# Fitting a Nanobody Loop to a Greasy Groove with Polar Edges

The target is a PilZ domain-containing protein from Gammaproteobacteria, a family best known for domains that bind the signalling molecule cyclic di-GMP. The site poses a mixed chemical problem. Strand residues Val21, Val23, Phe61, Val64 and Phe66 offer a hydrophobic surface, while loop residues Asp18, Asn19 and Asp41 add charge and polarity, and Gly62 and Gly63 expose backbone with no side chain to grip. A binder has to bury grease and satisfy polar groups at once.

Target sequence: MSAPHTQFEDTCEITGIDNDVTVTGEILQFREHEFITAMIDRSARVSLRWNDRAHVYVGTFGGVEFESPGPKAITGPKRLGGAR

The binder is a nanobody, a single antibody domain that makes contact through three loops, CDR1 to CDR3. Residues are numbered sequentially along each chain, not by an antibody scheme.

Starting nanobody: QVQLQESGGGLVQAGESLRLSCAASGGTFSIKVMGWFRQAPGKEREFVASIMWSDGKTYAMDFVKGRFTISRDNSKNTLYLQMNSLKPEDTAVYYCAASNINFFFKGAEVYDYWGQGTQVTVSS

Modelled complex:
Amino acid sequence: MSAPHTQFEDTCEITGIDNDVTVTGEILQFREHEFITAMIDRSARVSLRWNDRAHVYVGTFGGVEFESPGPKAITGPKRLGGAR
Amino acid sequence: QVQLQESGGGLVQAGESLRLSCAASGGTFSIKVMGWFRQAPGKEREFVASIMWSDGKTYAMDFVKGRFTISRDNSKNTLYLQMNSLKPEDTAVYYCAASNINFFFKGAEVYDYWGQGTQVTVSS
């Protein structure tokens, strides 16, 4: 029994609300509409949780509040049996 | 290892100006962000302002915007804090800090290197 799933890019944009700076985060763990764990600059691990009202992932690290729309879905040809 | 040395602190009257300097030496090639923190007696160390070393973008807390200006001299690996219109509430030990992370964080725990601090006292 195979489960359908959407593939996503392995990075996402992460914006610091306090400083209005956007960087690319490398995704470590991702569950759509639940959470993202990502690395900023290969050094800072940030954890973001889905906020149903704001429709973005939010979290705090290093005194900064972050938000992200999450990784973009990959829109190319589908791969049978899911990602490798 | 990276060494940070602050200077320029002292006693001034309210309304006066003071300029702090922080010289960085040692393995400074890894530094991405430098900034200033301050700690008043009986209070926690708090973030003041920082500058991205690569492009000179700055970030400062609202309580000092318009009064304090952070700047740098890349050729000397030196960070500055120009403090104008000083108030007694600005009295604190000011610390220079540096981070290897290329992002503007406010938490002291993400800064890797620290100076010894320089005292700023503003009398009323």

Everything here, structures and outcomes alike, is computed by a model judging the interface; nothing has been measured, and real binding remains unknown.

In the starting model, CDR3 does most of the work. Binder Phe103 sits against target Val21, Val23 and Phe66, and binder Phe105 covers Ala44, Phe61, Gly62, Val64 and Phe66. Binder Lys106 forms a salt bridge with target Asp18, and the backbones of Lys106 and Gly107 hydrogen-bond to that of target Gly62. From CDR2, binder Tyr59 rests on Asp18 and Asn19. Each mutant below is compared with the baseline, meaning the best design so far.

## Phe105 to Gly with Gly107 to Pro

This double mutant, with both substitutions in CDR3, is predicted to diminish binding severely, so the baseline stays as it was. Phe105 fills a hydrophobic stretch of the target from Ala44 to Phe66, and Gly107 pairs backbone to backbone with target Gly62. In the mutant, the model cannot place either residue with confidence. A likely reason is that glycine has no side chain to cover the grease, while proline lacks the backbone N-H that other residues can offer. The pair was tested together, so the blame cannot be divided.

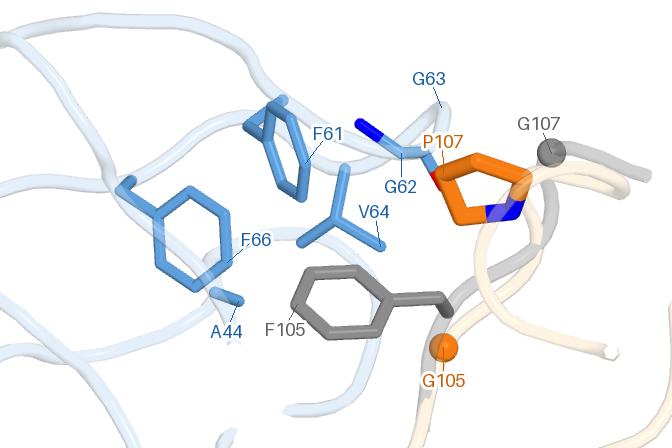
Phe105 to Gly and Gly107 to Pro, laid onto the baseline's pose, with the old side chains in gray, the new in orange and target residues, including Phe61, Gly62 and Phe66, in blue. In every panel, a dashed line is a polar contact in that particular model; some don't hold up in repeat predictions, and the text doesn't count them.

## Phe103 to Tyr

Predicted binding is improved by this single CDR3 substitution, and the mutant becomes the new baseline. Phe103 touches target Val21, Val23 and Phe66. Tyr103 keeps all three contacts and adds Ile40 and Asn19. Its side chain also hydrogen-bonds to Asn19 and to the backbone of Gly16 and Val21. The inference is simple: tyrosine keeps the aromatic ring and adds a hydroxyl, which suits a greasy surface with polar groups beside it.

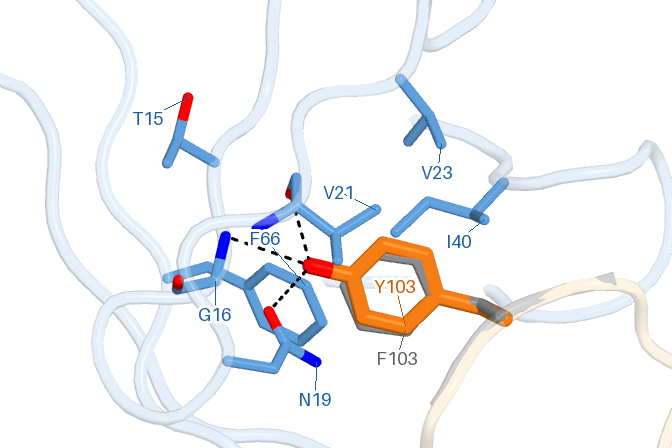
Phe103 to Tyr, with target residues Gly16, Asn19, Val21, Val23 and Phe66 among those drawn.

## Asn100 to Ser with Tyr103 to Trp

Together, these CDR3 substitutions are strongly deleterious in the prediction, and the Tyr103 baseline is kept. Asn100 only grazes target Asp41, whereas Tyr103 holds the hydrogen bonds and hydrophobic contacts just described. Neither new residue is placed with confidence. Tryptophan is aromatic but bulkier than tyrosine and has no hydroxyl, which may be why it fails to take over the role, though the Ser100 change clouds that reading.

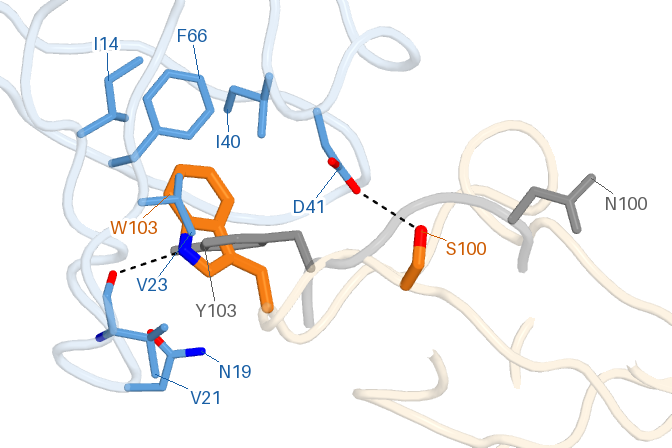
Asn100 to Ser and Tyr103 to Trp, with target residues Asn19, Val21, Asp41 and Phe66 among those drawn.

## Phe29 to Ser with Ser99 to Leu

This mutant outperforms the baseline in silico and replaces it. Neither position, Phe29 in CDR1 or Ser99 at the start of CDR3, has a lasting contact with the target before or after the change. The one recorded gain is elsewhere: binder Val110 now rests against target Gly62. That small shift does not really explain the improvement, and the two substitutions cannot be separated.

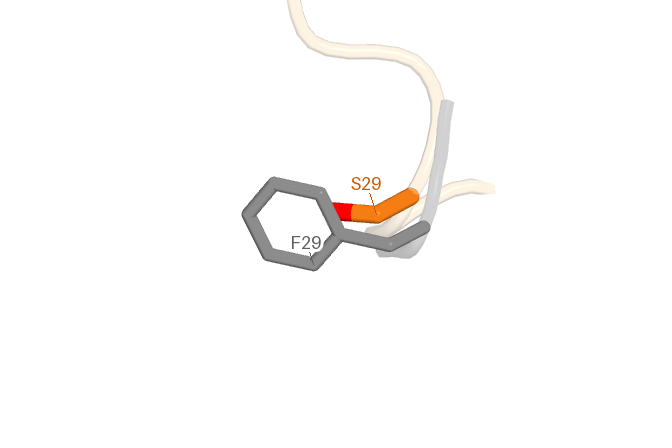
Phe29 to Ser in CDR1, where no target residue lies close enough to be drawn.

## Tyr103 to Arg

Alone, this substitution is expected to reduce affinity greatly, and the baseline is unchanged. Tyr103 hydrogen-bonds to Asn19 and to the backbone of Gly16 and Val21 while covering Val21, Val23 and Phe66 on the target. Arg103 has no confident placement. Arginine can form hydrogen bonds, but it is charged and not aromatic, probably a poor exchange beside two valines and a phenylalanine.

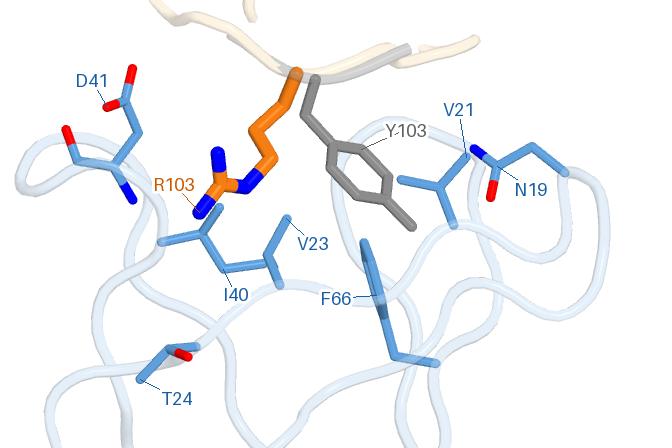
Tyr103 to Arg, laid onto the baseline's pose, with target residues Asn19, Val21, Val23 and Phe66 among those drawn.

## Ile101 to Val with Tyr103 to Lys

The prediction for this pair is a steep loss of binding, and the baseline holds. Ile101, also in CDR3, sits on target Ser43 and Ala44, and Tyr103 keeps its role at Val21, Val23 and Phe66. The model finds no dependable position for either replacement. Valine is only slightly smaller than isoleucine, so the charged, non-aromatic lysine is the more likely culprit, but the pairing leaves this unproven.

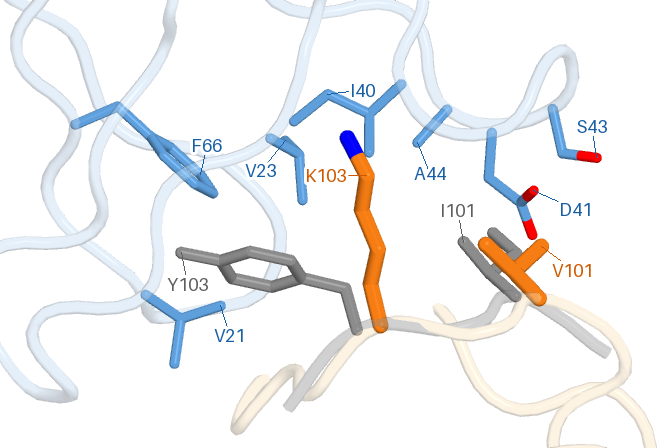
Ile101 to Val and Tyr103 to Lys, laid onto the baseline's pose, with target residues Val21, Val23, Ser43, Ala44 and Phe66 among those drawn.

## Phe105 to Leu

Leucine at this CDR3 position is predicted to be beneficial, and the mutant becomes the baseline. Phe105 covers target Ala44, Phe61, Gly62, Val64 and Phe66; Leu105 keeps all of these except Ala44. Binder Ile101 also loses its contact with Ser43. The contacts shrink slightly, so they do not account for the gain. Perhaps the smaller side chain, still hydrophobic, simply fits with less crowding.

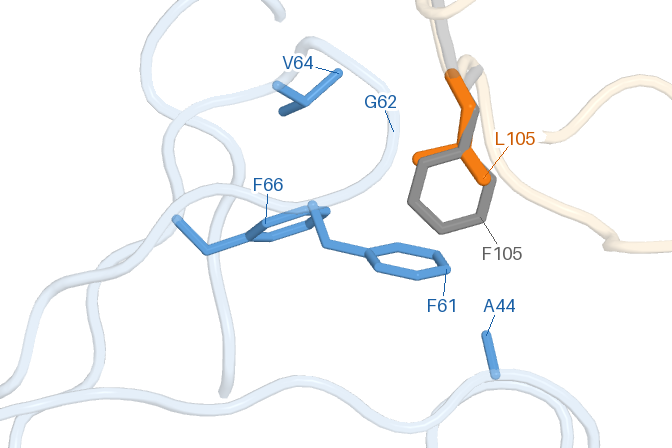
Phe105 to Leu, with target residues Ala44, Phe61, Gly62, Val64 and Phe66.

## Tyr103 to His with Leu105 to Thr

This double mutant underperforms the baseline in silico by a wide margin and is set aside. It alters two neighboring anchors: Tyr103 with its hydrogen bonds and hydrophobic contacts, and Leu105 on Phe61, Gly62, Val64 and Phe66. Confidence in both placements disappears. Histidine and threonine are each more polar than the residue they replace, which likely suits this hydrophobic surface less well, although their separate effects are unknown.

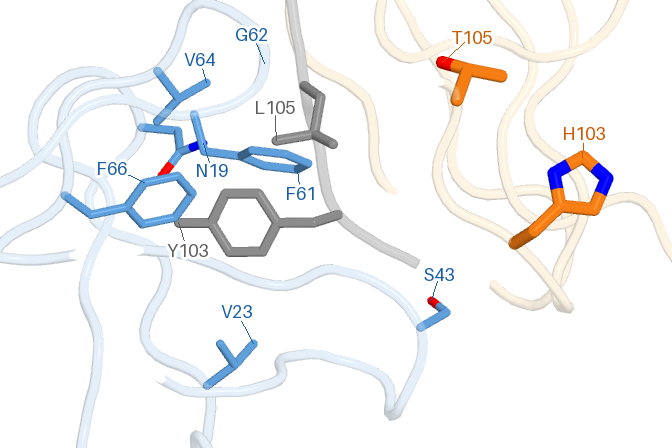
Tyr103 to His and Leu105 to Thr, laid onto the baseline's pose, with target residues Asn19, Val23, Phe61, Val64 and Phe66 among those drawn.

## Lys57 to Arg with Asn100 to Lys

Predicted binding is improved by this pair, which becomes the baseline. Lys57, in CDR2, has no lasting contact, and Arg57 only brushes target Val21. Asn100 grazes Asp41 and Ser43, while Lys100 grazes Asp41 alone. Meanwhile binder Lys32, in CDR1, loses a salt bridge with Asp41. Nothing in these contacts explains the improvement. An added positive charge near an acidic residue could help at longer range, but that is only a guess.

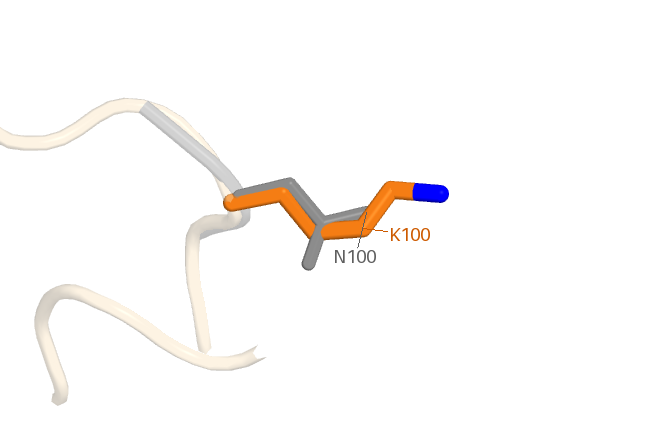
Asn100 to Lys in CDR3, where no target residue lies close enough to be drawn.

## Tyr59 to Ile with Gly107 to Leu

These substitutions are predicted to be highly deleterious together, so the baseline remains. Tyr59 hydrogen-bonds to target Asp18 and rests on Asp18 and Asn19; Gly107 still pairs through its backbone with Gly62. Neither Ile59 nor Leu107 is confidently placed. Isoleucine cannot replace the tyrosine's side-chain hydrogen bond, which may contribute, but the Gly107 change could matter as much.

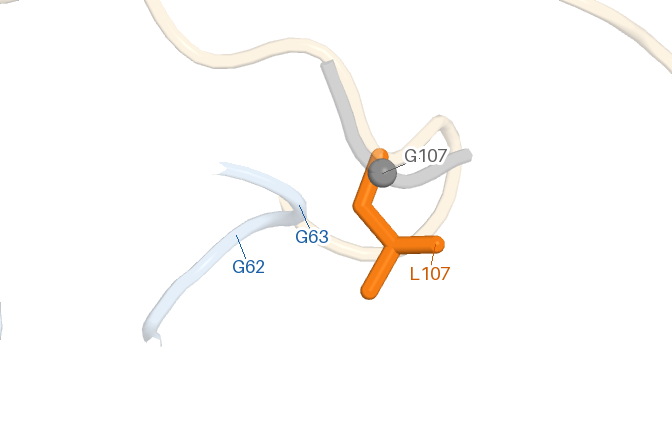
Gly107 to Leu, with target residues Gly62 and Gly63.

## Tyr103 to Phe with Val110 to Phe

For this mutant, predicted binding is sharply reduced, and the baseline stands. Phe103 restores the starting residue, giving up the hydroxyl behind the side-chain hydrogen bonds to Asn19 and to the backbone of Gly16 and Val21. Val110, late in CDR3, rests on target Gly62, and phenylalanine is much larger. Neither is placed with confidence. Losing the hydroxyl fits the earlier gain from Phe to Tyr, but the size of this drop cannot be assigned to either change.

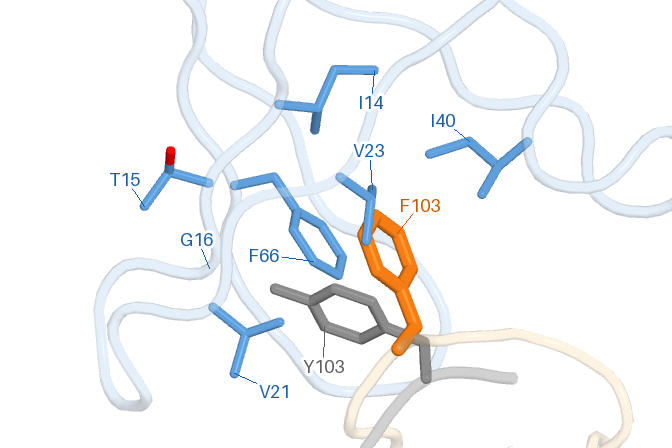
Tyr103 to Phe, with target residues Gly16, Val21, Val23 and Phe66 among those drawn.

## Tyr59 to Phe with Lys106 to Arg

Though both changes look conservative, the pair is predicted to diminish binding heavily, and the baseline is retained. Phe59 still rests on target Asn19 but loses both the hydrogen bond and the packing at Asp18. Arg106 keeps the salt bridge with Asp18 and the backbone pairing with Gly62, and its side chain gains a hydrogen bond to the backbone of Gly63, but contact with Val64 is gone. Phenylalanine's missing hydroxyl plausibly costs something; the contacts alone do not explain so large a fall.

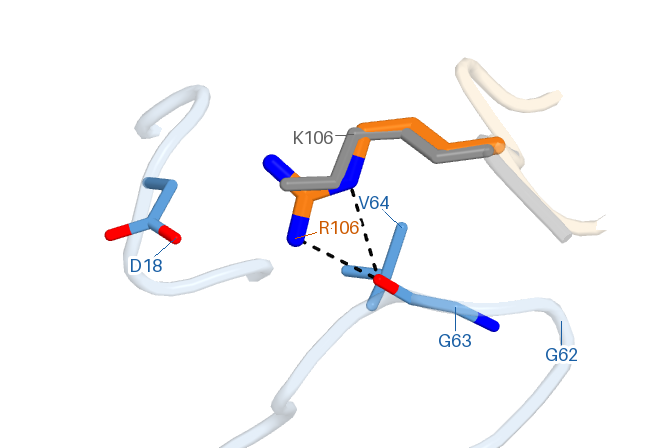
Lys106 to Arg, with target residues Asp18, Gly62, Gly63 and Val64.

## Glu109 to Met

This lone CDR3 substitution is strongly deleterious in the prediction, leaving the baseline in place. Glu109 makes only slight contact with target Gly62 and Gly63, and Met109 has no confident placement. The change removes a negative charge, yet such thin contacts do not show why that should matter so much.

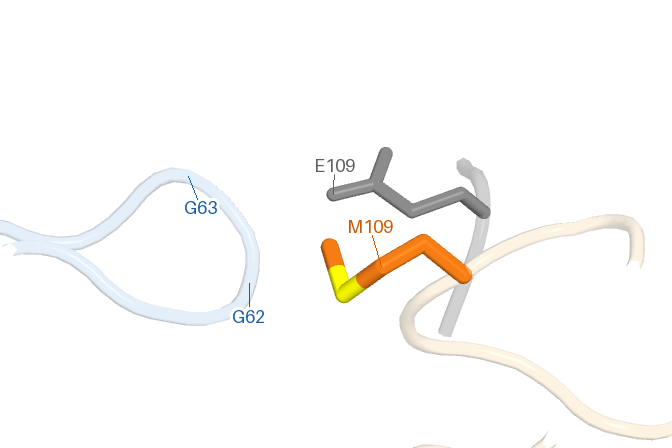
Glu109 to Met, laid onto the baseline's pose, with target residues Gly62 and Gly63.

## Ile101 to Arg with Leu105 to Met

A large drop in predicted binding follows from this pair, and the baseline is kept. Ile101 touches target Ala44, and Leu105 covers Phe61, Gly62, Val64 and Phe66. Both replacements lack a dependable pose. Arginine puts a charge where a hydrophobic side chain sat, a plausible cost; methionine is itself hydrophobic, so its share of the loss is unclear.

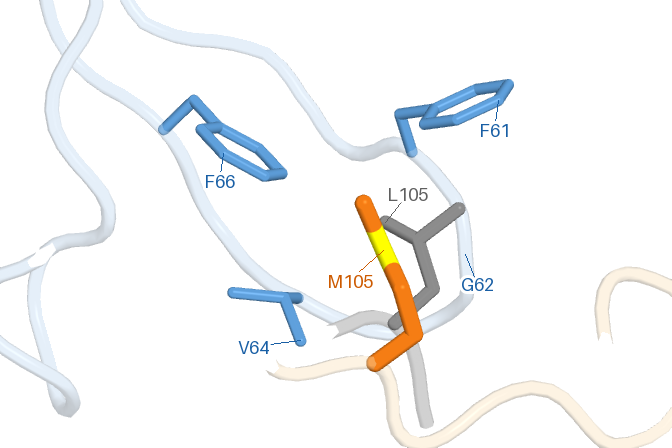
Leu105 to Met, with target residues Phe61, Gly62, Val64 and Phe66.

## Lys106 to Leu with Glu109 to His

This mutant is expected to reduce affinity markedly, and the baseline is unchanged. Lys106 provides the salt bridge to target Asp18, a backbone pairing with Gly62 and contacts with Gly63 and Val64; Glu109 grazes the two glycines. Neither new residue is confidently placed. Leucine has no charge with which to answer Asp18, a likely part of the loss, but replacing Glu109 may also contribute.

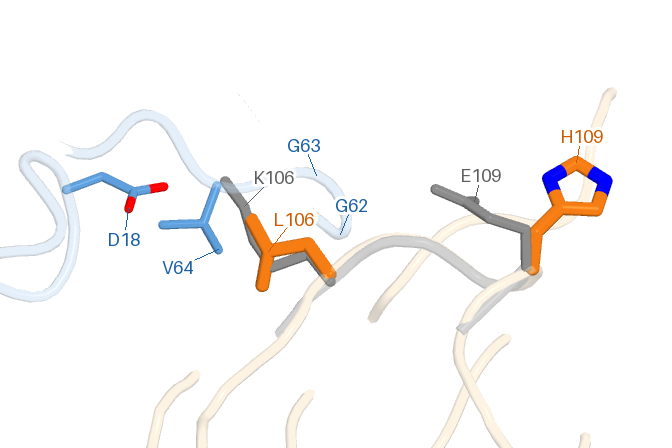
Lys106 to Leu and Glu109 to His, laid onto the baseline's pose, with target residues Asp18, Gly62, Gly63 and Val64.

## Tyr103 to Gln

Tested alone, glutamine underperforms the baseline by a large margin in silico. Here the contacts are informative. Gln103 keeps side-chain hydrogen bonds to target Asn19 and the backbone of Val21, and still touches Val21 and Phe66. It loses the hydrogen bond to the backbone of Gly16 and the packing on Asn19 and Val23. Binder Met52 gains contact with Val21, and Phe104 gains packing and a backbone hydrogen bond at Asn19, yet the prediction still falls. Hydrogen bonding without an aromatic ring seems not to be enough.

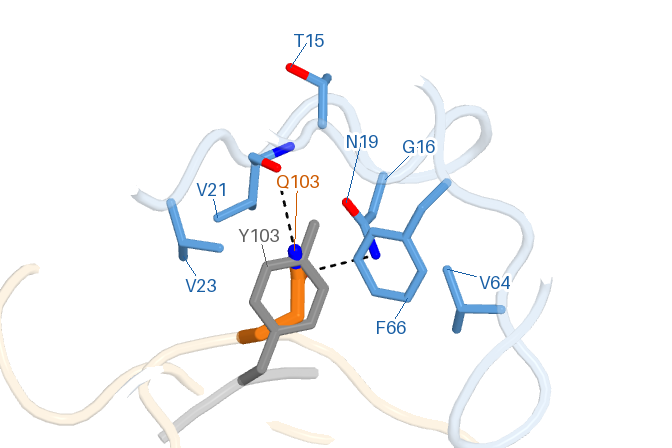
Tyr103 to Gln, with target residues Gly16, Asn19, Val21, Val23 and Phe66 among those drawn.

## The Best Design and What This Target Wants

The best design is the mutant carrying Arg57 and Lys100, built on the earlier gains. It differs from the start by Phe29 to Ser, Lys57 to Arg, Ser99 to Leu, Asn100 to Lys, Phe103 to Tyr and Phe105 to Leu, and its predicted binding is far better than the starting nanobody's.

Final nanobody: QVQLQESGGGLVQAGESLRLSCAASGGTSSIKVMGWFRQAPGKEREFVASIMWSDGRTYAMDFVKGRFTISRDNSKNTLYLQMNSLKPEDTAVYYCAALKINYFLKGAEVYDYWGQGTQVTVSS

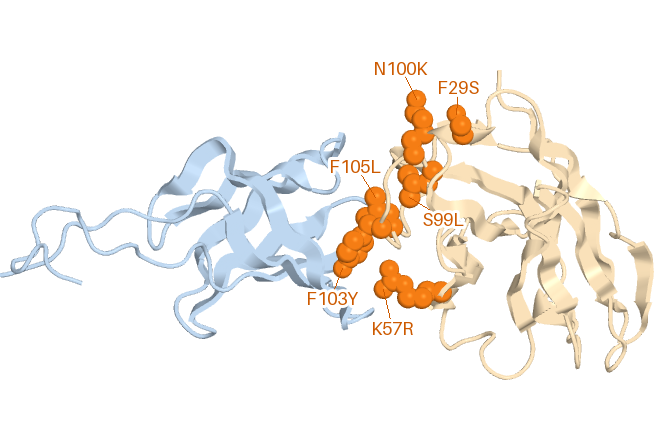
The whole final complex, with the target in pale blue, the binder in pale orange and the side chains that differ from the start as orange spheres.

The predictions favor a binder whose CDR3 carries the interface. Position 103 gives the clearest lesson: it wants tyrosine, with a ring for Val21, Val23 and Phe66 and a hydroxyl for the polar groups nearby. Arginine and glutamine each fail there alone; tryptophan, lysine, histidine and a return to phenylalanine fail only in pairs, so those verdicts are softer.

Position 105 favors a hydrophobic side chain against Phe61, Val64 and Phe66, with leucine predicted to beat phenylalanine. Glycine, threonine and methionine all appear in losing pairs, so hydrophobicity alone may not suffice.

Around this core, the predictions favor keeping Lys106 opposite Asp18, Gly107 beside Gly62, Tyr59 at Asp18 and Asn19, Ile101 near Ala44 and Val110 by Gly62. Every change tried at these positions came in a losing pair, so each is a sensible default, not a proven need. Glu109 is also best left alone, since methionine fails there by itself for reasons the contacts do not reveal.

Finally, the gains that came with changes at positions 29, 99, 57 and 100 show that predicted binding can improve with little or no direct contact. What to avoid most clearly is trading the tyrosine at 103 for a side chain that offers only charge or only hydrogen bonds.